The target was a DUF6810 domain-containing protein from Chloroflexota, possibly a single domain of it.

Target sequence: MRTLQTTALAIFAIASLVACNSTTKTGVEQDGQFPRITANLEKFTIEDFLSLGFKMAKDYDVEGLTAAQSAIYGFWKPLGDESVDYEIRFYASHDDAIENGIYFADEVTGDNALLSDKDVTWKEGTRDRRTSGFTQNGGGGSLAPKYADYIIYANVIVLCQGRDKNQSIERCGAIITALK

Starting minibinder sequence: NQELRDDIEMYQYQISVLERRIRDTRRRVAEAGEPDEEQEEDDEEDLKDLAEARYELARVQAAYAASQ

Computed backbone of the complex, before any changes:
């Protein structure tokens, strides 16, 4: 009887359901990784970050950064001992950050980041978004993006220094968690 | 007093970042033989930022000493 093939399909379907539940469980195991986008109605300000001990190095001119109300660059210690570079962009709302901020954040983060004033849409801070290779395992001489990724949390977009996306997200999660 | 010590550490970190950035830019220029326009502007602006960070470090160090 052909049922053996049907049994194999049922096992496959059970595995698929387990995989769907495992995908859900995999999502639970990834609960330790901070979500890249979190929608809510909170409205954070520069002062909220300063109260965490964030040390502002620059307050950028946001002309040309569509809909952003402010943008700052500075340093914070996610583990209490090592300073990490951050850029934080503030919008009037989560929807503004999503609708207007993603293009600009994508342009300057990750493997395809634009690193030159001649290439970027918003040029303020371009020098601060590059690193000279220690993030790229000691290339030392090659320009690389300082920020491997970013998060969007409520009304803010946070660009977080990291050697890869995982480290960037972890460091982004740390500063947002400290806000709570 | 802890706030001033934290500020000192921050400016020291910023100075280390800028010093590394300047060294790496100058190394790339030496390898290429001549700077391009963006590298010249980067070096000038990084030196300006470094001078400002050094000034702020000195100011905070003096404030810390005065608080002893």

All structures were computed, and every statement about binding is a prediction from a modeled interface, not a measurement.

## Mutant 1: positions 21 and 28

With p.Arg21Ile and p.Arg28Ala in the binder's first helix, predicted binding was unchanged, and the starting design remained the incumbent. Arg21 had formed a salt bridge with target Asp128, but near the like charges of Lys58, Arg127 and Lys146. Isoleucine traded this mixed environment for packing on target Arg130, Thr131, Ser132 and Leu143, while Ala28 gave up arginine's contact with Leu143. Gains and losses may have canceled.

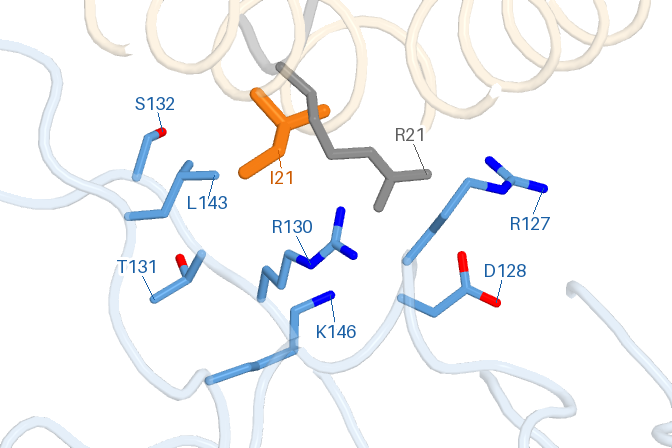
The p.Arg21Ile site near target Arg127, Asp128, Arg130 and Leu143, with the old side chain gray, the new one orange and target residues blue. These views use one predicted model apiece and draw its polar contacts as dashes; the text goes by what most predictions agree on, which may be fewer bonds.

## Mutant 2: position 21

On its own, p.Arg21Gln performed much like the incumbent in silico and was not kept. Neutral glutamine only grazed target Arg127, Asp128 and Lys146. Arginine's salt bridge had perhaps been worth about as much as its repulsions cost.

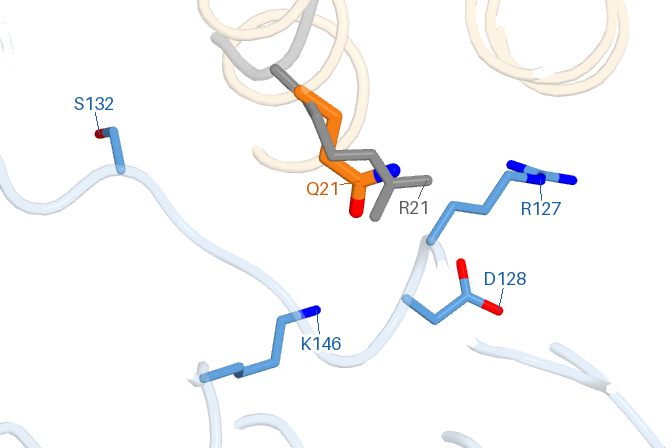
The p.Arg21Gln site with target Arg127, Asp128, Ser132 and Lys146.

## Mutant 3: positions 20 and 38

The pair p.Arg20Phe and p.Glu38Asn was predicted to bind far more weakly. Glu38, in the binder's second helix, had hydrogen-bonded to target Ser116 and paired with Arg130; the shorter, uncharged asparagine held no lasting contact. Phe20 found target Ser132 and Gly133, where arginine had made no stable contact, but the binder shifted and its Asp42 also lost Arg130. Losing this acidic anchorage was a plausible cause, though the mutations were not separated.

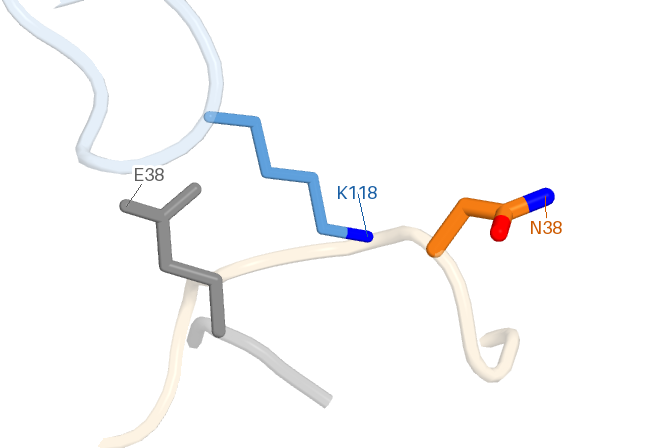
The p.Glu38Asn site with target Lys118, the old binder superimposed on the new pose.

## Mutant 4: positions 3 and 46

Combining p.Glu3Tyr with p.Asp46Trp greatly reduced predicted binding. Binder Glu3 had only brushed target Lys55, whereas Asp46 had formed a salt bridge with Arg127. The mutant could not be placed reliably, so its contacts were unknown. Replacing a small, paired acid with a bulky ring was the likelier problem.

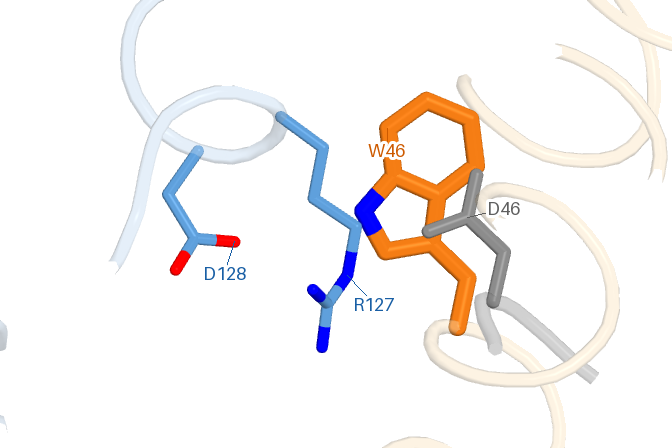
The p.Asp46Trp site with target Arg127 and Asp128.

## Mutant 5: positions 14 and 20

The mutant carrying p.Gln14Trp and p.Arg20Asp was predicted to bind more tightly and became the incumbent. In the first helix, Gln14 had rested against target Phe75; tryptophan's broad ring also covered Ala57 and Lys58 on a target strand. Asp20 added a hydrogen bond to target Ser132 and packing on Phe134. Either the extra buried surface or the new loop contacts could have supplied the gain.

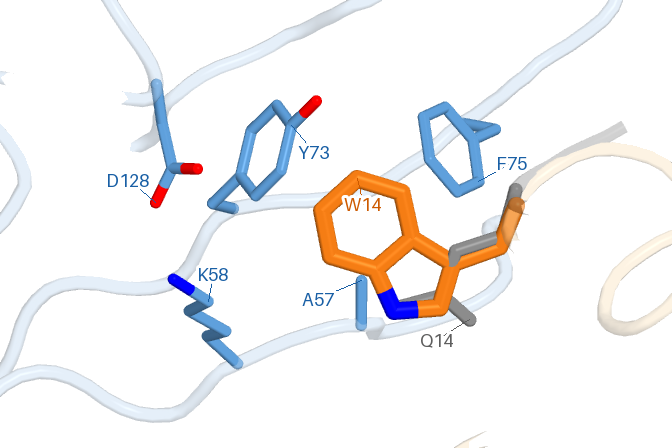
The p.Gln14Trp site with target Ala57, Lys58, Tyr73 and Phe75.

## Mutant 6: position 13

The mutation p.Tyr13His left predicted binding about the same, and tyrosine stayed. Histidine preserved the packing on target Phe75 and Ser83 and added a hydrogen bond to Asp85. A smaller, more polar ring apparently served as well.

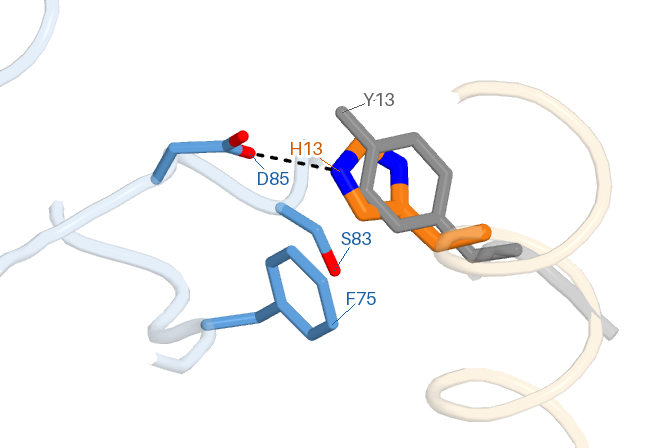
The p.Tyr13His site with target Phe75, Ser83 and Asp85.

## Mutant 7: positions 13 and 28

Together, p.Tyr13Ala and p.Arg28Ala underperformed badly in silico. The alanines lost tyrosine's packing on target Phe75 and Ser83 and arginine's on Leu143, and the binder moved. Because Ala28 had been tolerated in mutant 1, albeit in another background, suspicion fell mainly on the missing ring at position 13.

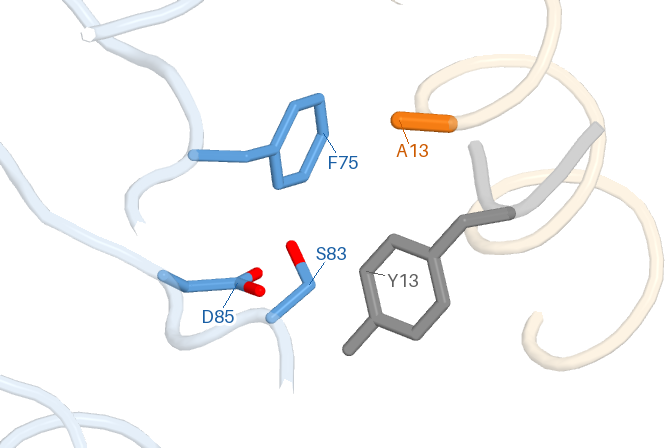
The p.Tyr13Ala site with target Phe75, Ser83 and Asp85.

## Mutant 8: positions 3 and 10

Predicted binding was reduced by p.Glu3Leu with p.Met10Gln. Binder position 3 went from a marginal contact to no persistent one. Met10 had lain against target Lys55 and Phe75; glutamine kept Lys55 and hydrogen-bonded to the backbone of target Met56, but left Phe75. A polar amide was probably a poor substitute for nonpolar packing on that ring.

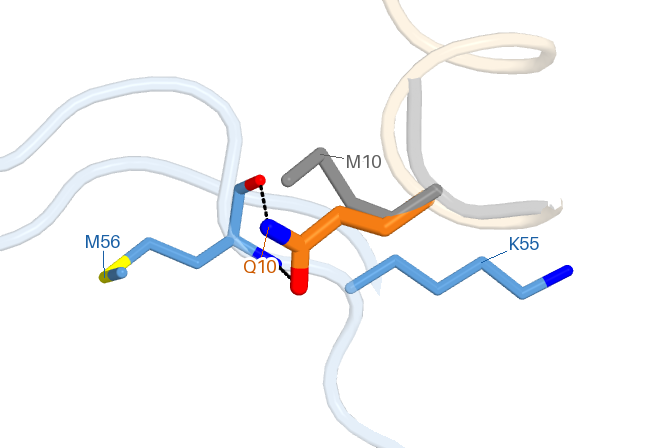
The p.Met10Gln site with target Lys55 and Met56, the old binder superimposed on the new pose.

## Mutant 9: position 27

Introducing p.Arg27Trp made no appreciable difference to predicted binding, so it was dropped. Arginine had skimmed target Phe134, and tryptophan merely skimmed Gly139. At this edge of the interface, the large ring seemed to have little to bury itself against.

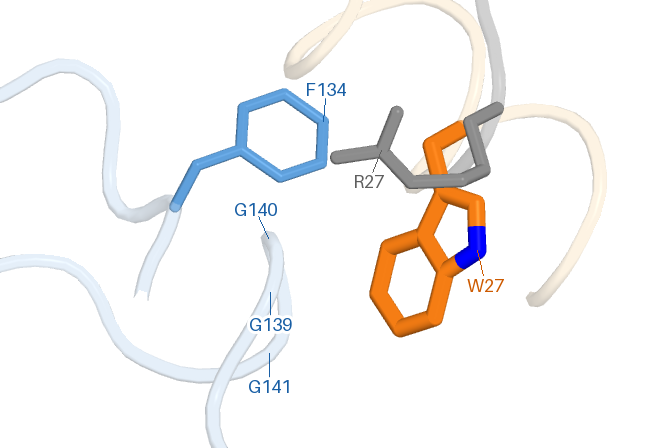
The p.Arg27Trp site with target Phe134, Gly139, Gly140 and Gly141.

## Mutant 10: position 37

The p.Glu37Gln mutant matched the incumbent in silico without replacing it. Glu37, in the second helix, had been only loosely in touch with target Lys118, and glutamine had no regular partner. This peripheral charge appeared dispensable.

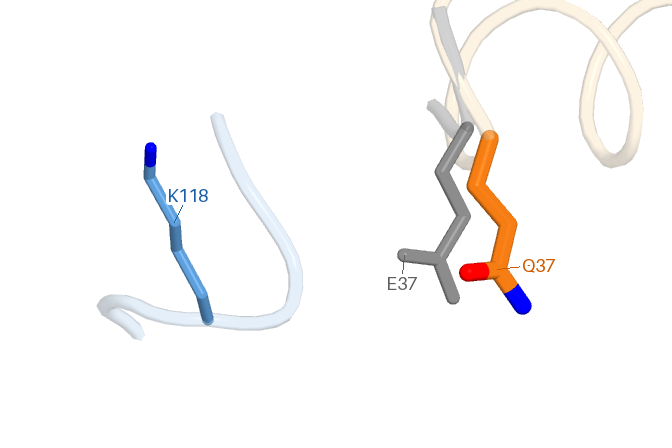
The p.Glu37Gln site with target Lys118.

## Mutant 11: positions 13 and 28

With p.Tyr13Lys and p.Arg28Lys, the binder was predicted to bind more weakly. Lys13 still lay on target Phe75 and Ser83, and it gained a salt bridge with Asp85 and a hydrogen bond to the Ser83 backbone. Lys28 lost target Leu143 and hardly reached Ser142. The contacts did not clearly explain the decline, although a flexible chain may have covered Phe75 less well than a ring.

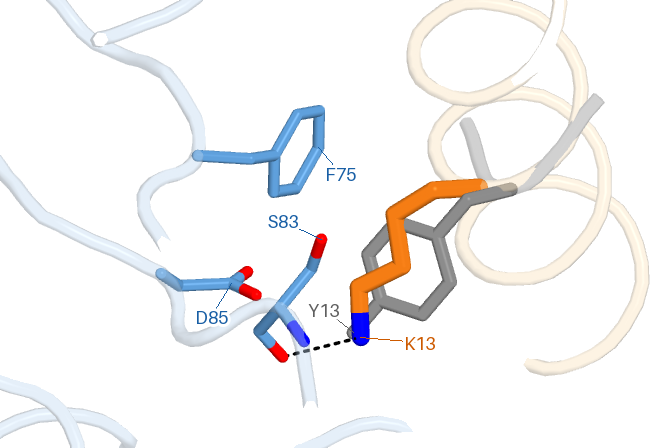
The p.Tyr13Lys site with target Phe75, Ser83 and Asp85.

## Mutant 12: positions 10 and 42

The combination of p.Met10Phe and p.Asp42Arg underperformed the incumbent in silico. Phe10 extended methionine's packing from target Lys55 and Phe75 to Met56 and Ala57. In the second helix, Asp42 had formed a salt bridge with target Arg130; arginine instead pressed a positive charge against both Arg127 and Arg130. That repulsion looked like the liability.

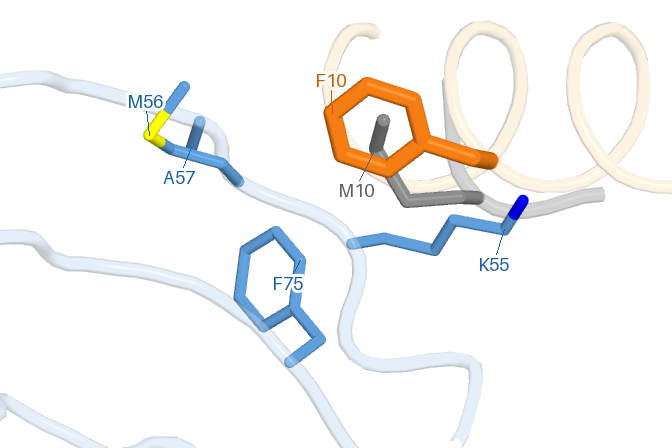
The p.Met10Phe site with target Lys55, Met56, Ala57 and Phe75.

## Mutant 13: position 10

With p.Met10Phe alone, predicted binding was improved, and this mutant became the incumbent, retaining Trp14 and Asp20. The rigid ring again spread across target Lys55, Met56, Ala57 and Phe75, probably covering this strand surface better than methionine had. Binder Asp42 now also paired with target Arg127. The comparison with mutant 12 isolated p.Asp42Arg as harmful enough to outweigh a favorable mutation.

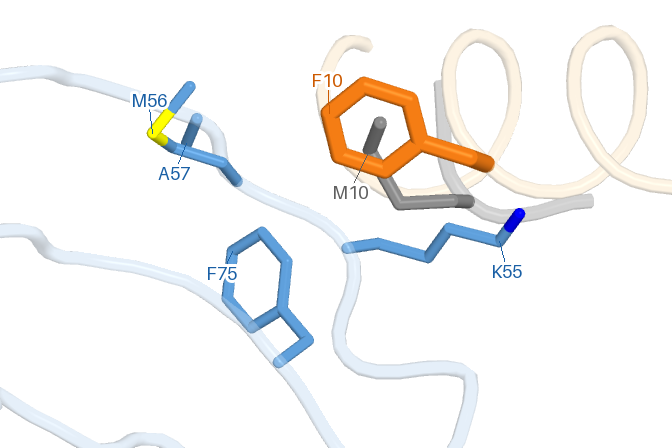
The single p.Met10Phe mutation with target Lys55, Met56, Ala57 and Phe75.

## Mutant 14: positions 21 and 27

Predicted binding was unchanged after p.Arg21Gln and p.Arg27Ala, and neither was kept. Gln21 retained packing on target Arg127 and Ser132, shedding arginine's repulsions along with its bonds to Tyr73 and Asp128. Ala27 lost only a glancing contact with target Thr135. As in mutant 2, the effects at position 21 seemed to balance.

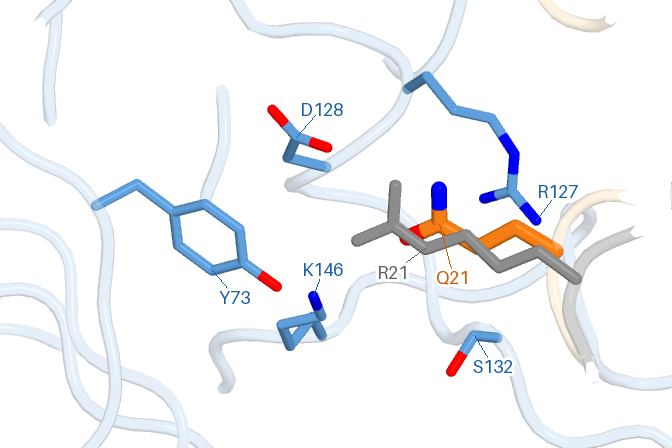
The p.Arg21Gln site with target Tyr73, Arg127, Asp128, Ser132 and Lys146.

## Mutant 15: position 9

The conservative p.Glu9Asp performed on a par with the incumbent in silico, and glutamate stayed. Both acids formed a salt bridge with Lys77 in a target loop, whose flexible side chain presumably accommodated the shorter reach.

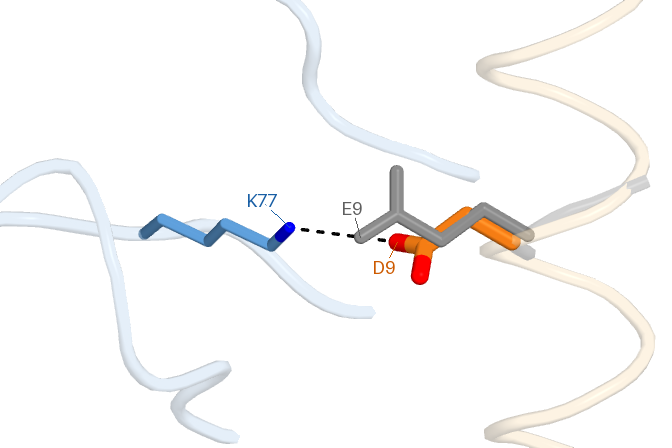
The p.Glu9Asp site with target Lys77.

## Mutant 16: position 45

The p.Glu45Phe mutant was predicted to bind more weakly and was discarded. Glu45, in the second helix, had paired with target Lys58 despite lying near the like charge of Asp128. Phenylalanine made only faint contact with target Asp117, so a salt bridge had apparently been surrendered with almost no packing in return.

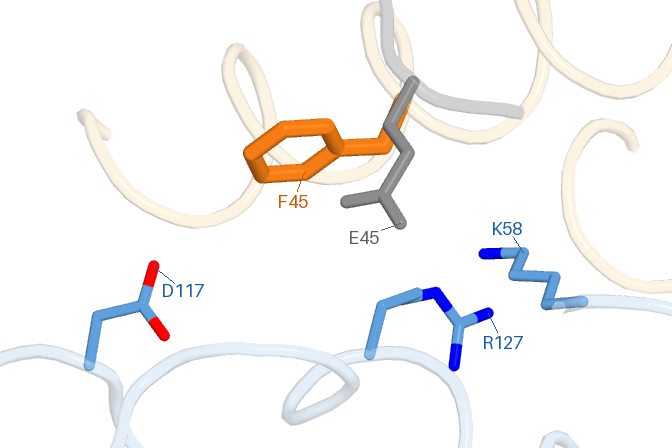
The p.Glu45Phe site with target Lys58, Asp117 and Arg127.

## What the predictions favored

The best design was mutant 13, carrying p.Met10Phe, p.Gln14Trp and p.Arg20Asp. It was predicted to bind far more tightly than the starting design, with a confidently modeled interface.

Final sequence: NQELRDDIEFYQYWISVLEDRIRDTRRRVAEAGEPDEEQEEDDEEDLKDLAEARYELARVQAAYAASQ

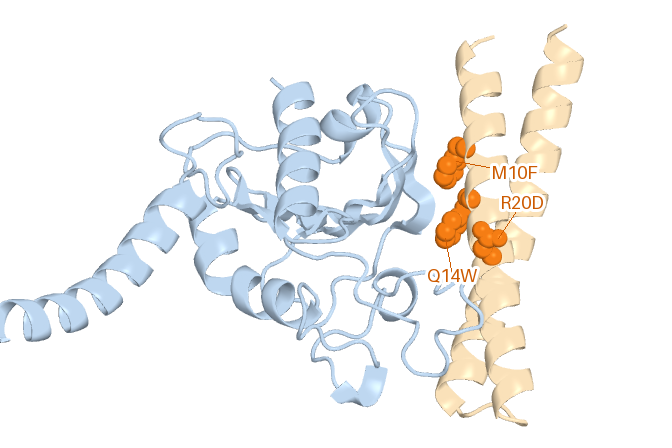
The final complex, with the target pale blue, the binder pale orange and side chains differing from the start as orange spheres.

On the first helix, the predictions favored aromatic side chains around target Phe75: phenylalanine at binder position 10, tyrosine or histidine at 13, and tryptophan at 14. Only Phe10 earned its credit alone; Trp14 arrived with Asp20, which was not among the final design's contacts. Beside this cluster, binder Asp7, which was never varied, paired with target Lys55, and either acid at position 9 suited Lys77.

On the second helix, the predictions favored acids facing the target's positive charges: Glu38 and Asp42 toward Arg130, Asp42 and Asp46 toward Arg127, and Glu45 and Asp49 toward Lys58. The evidence was clearest at positions 42 and 45, while 38 and 46 changed only in pairs and 49 went untested. Binder positions 21, 27 and 37 tolerated the substitutions tried.

The models argued against a positive charge at position 42 and against trading paired acids for bulky rings. Less directly, they disfavored glutamine at position 10 and loss of the ring at 13. Added aromatic bulk was favored where it lay on the target's strands around Phe75.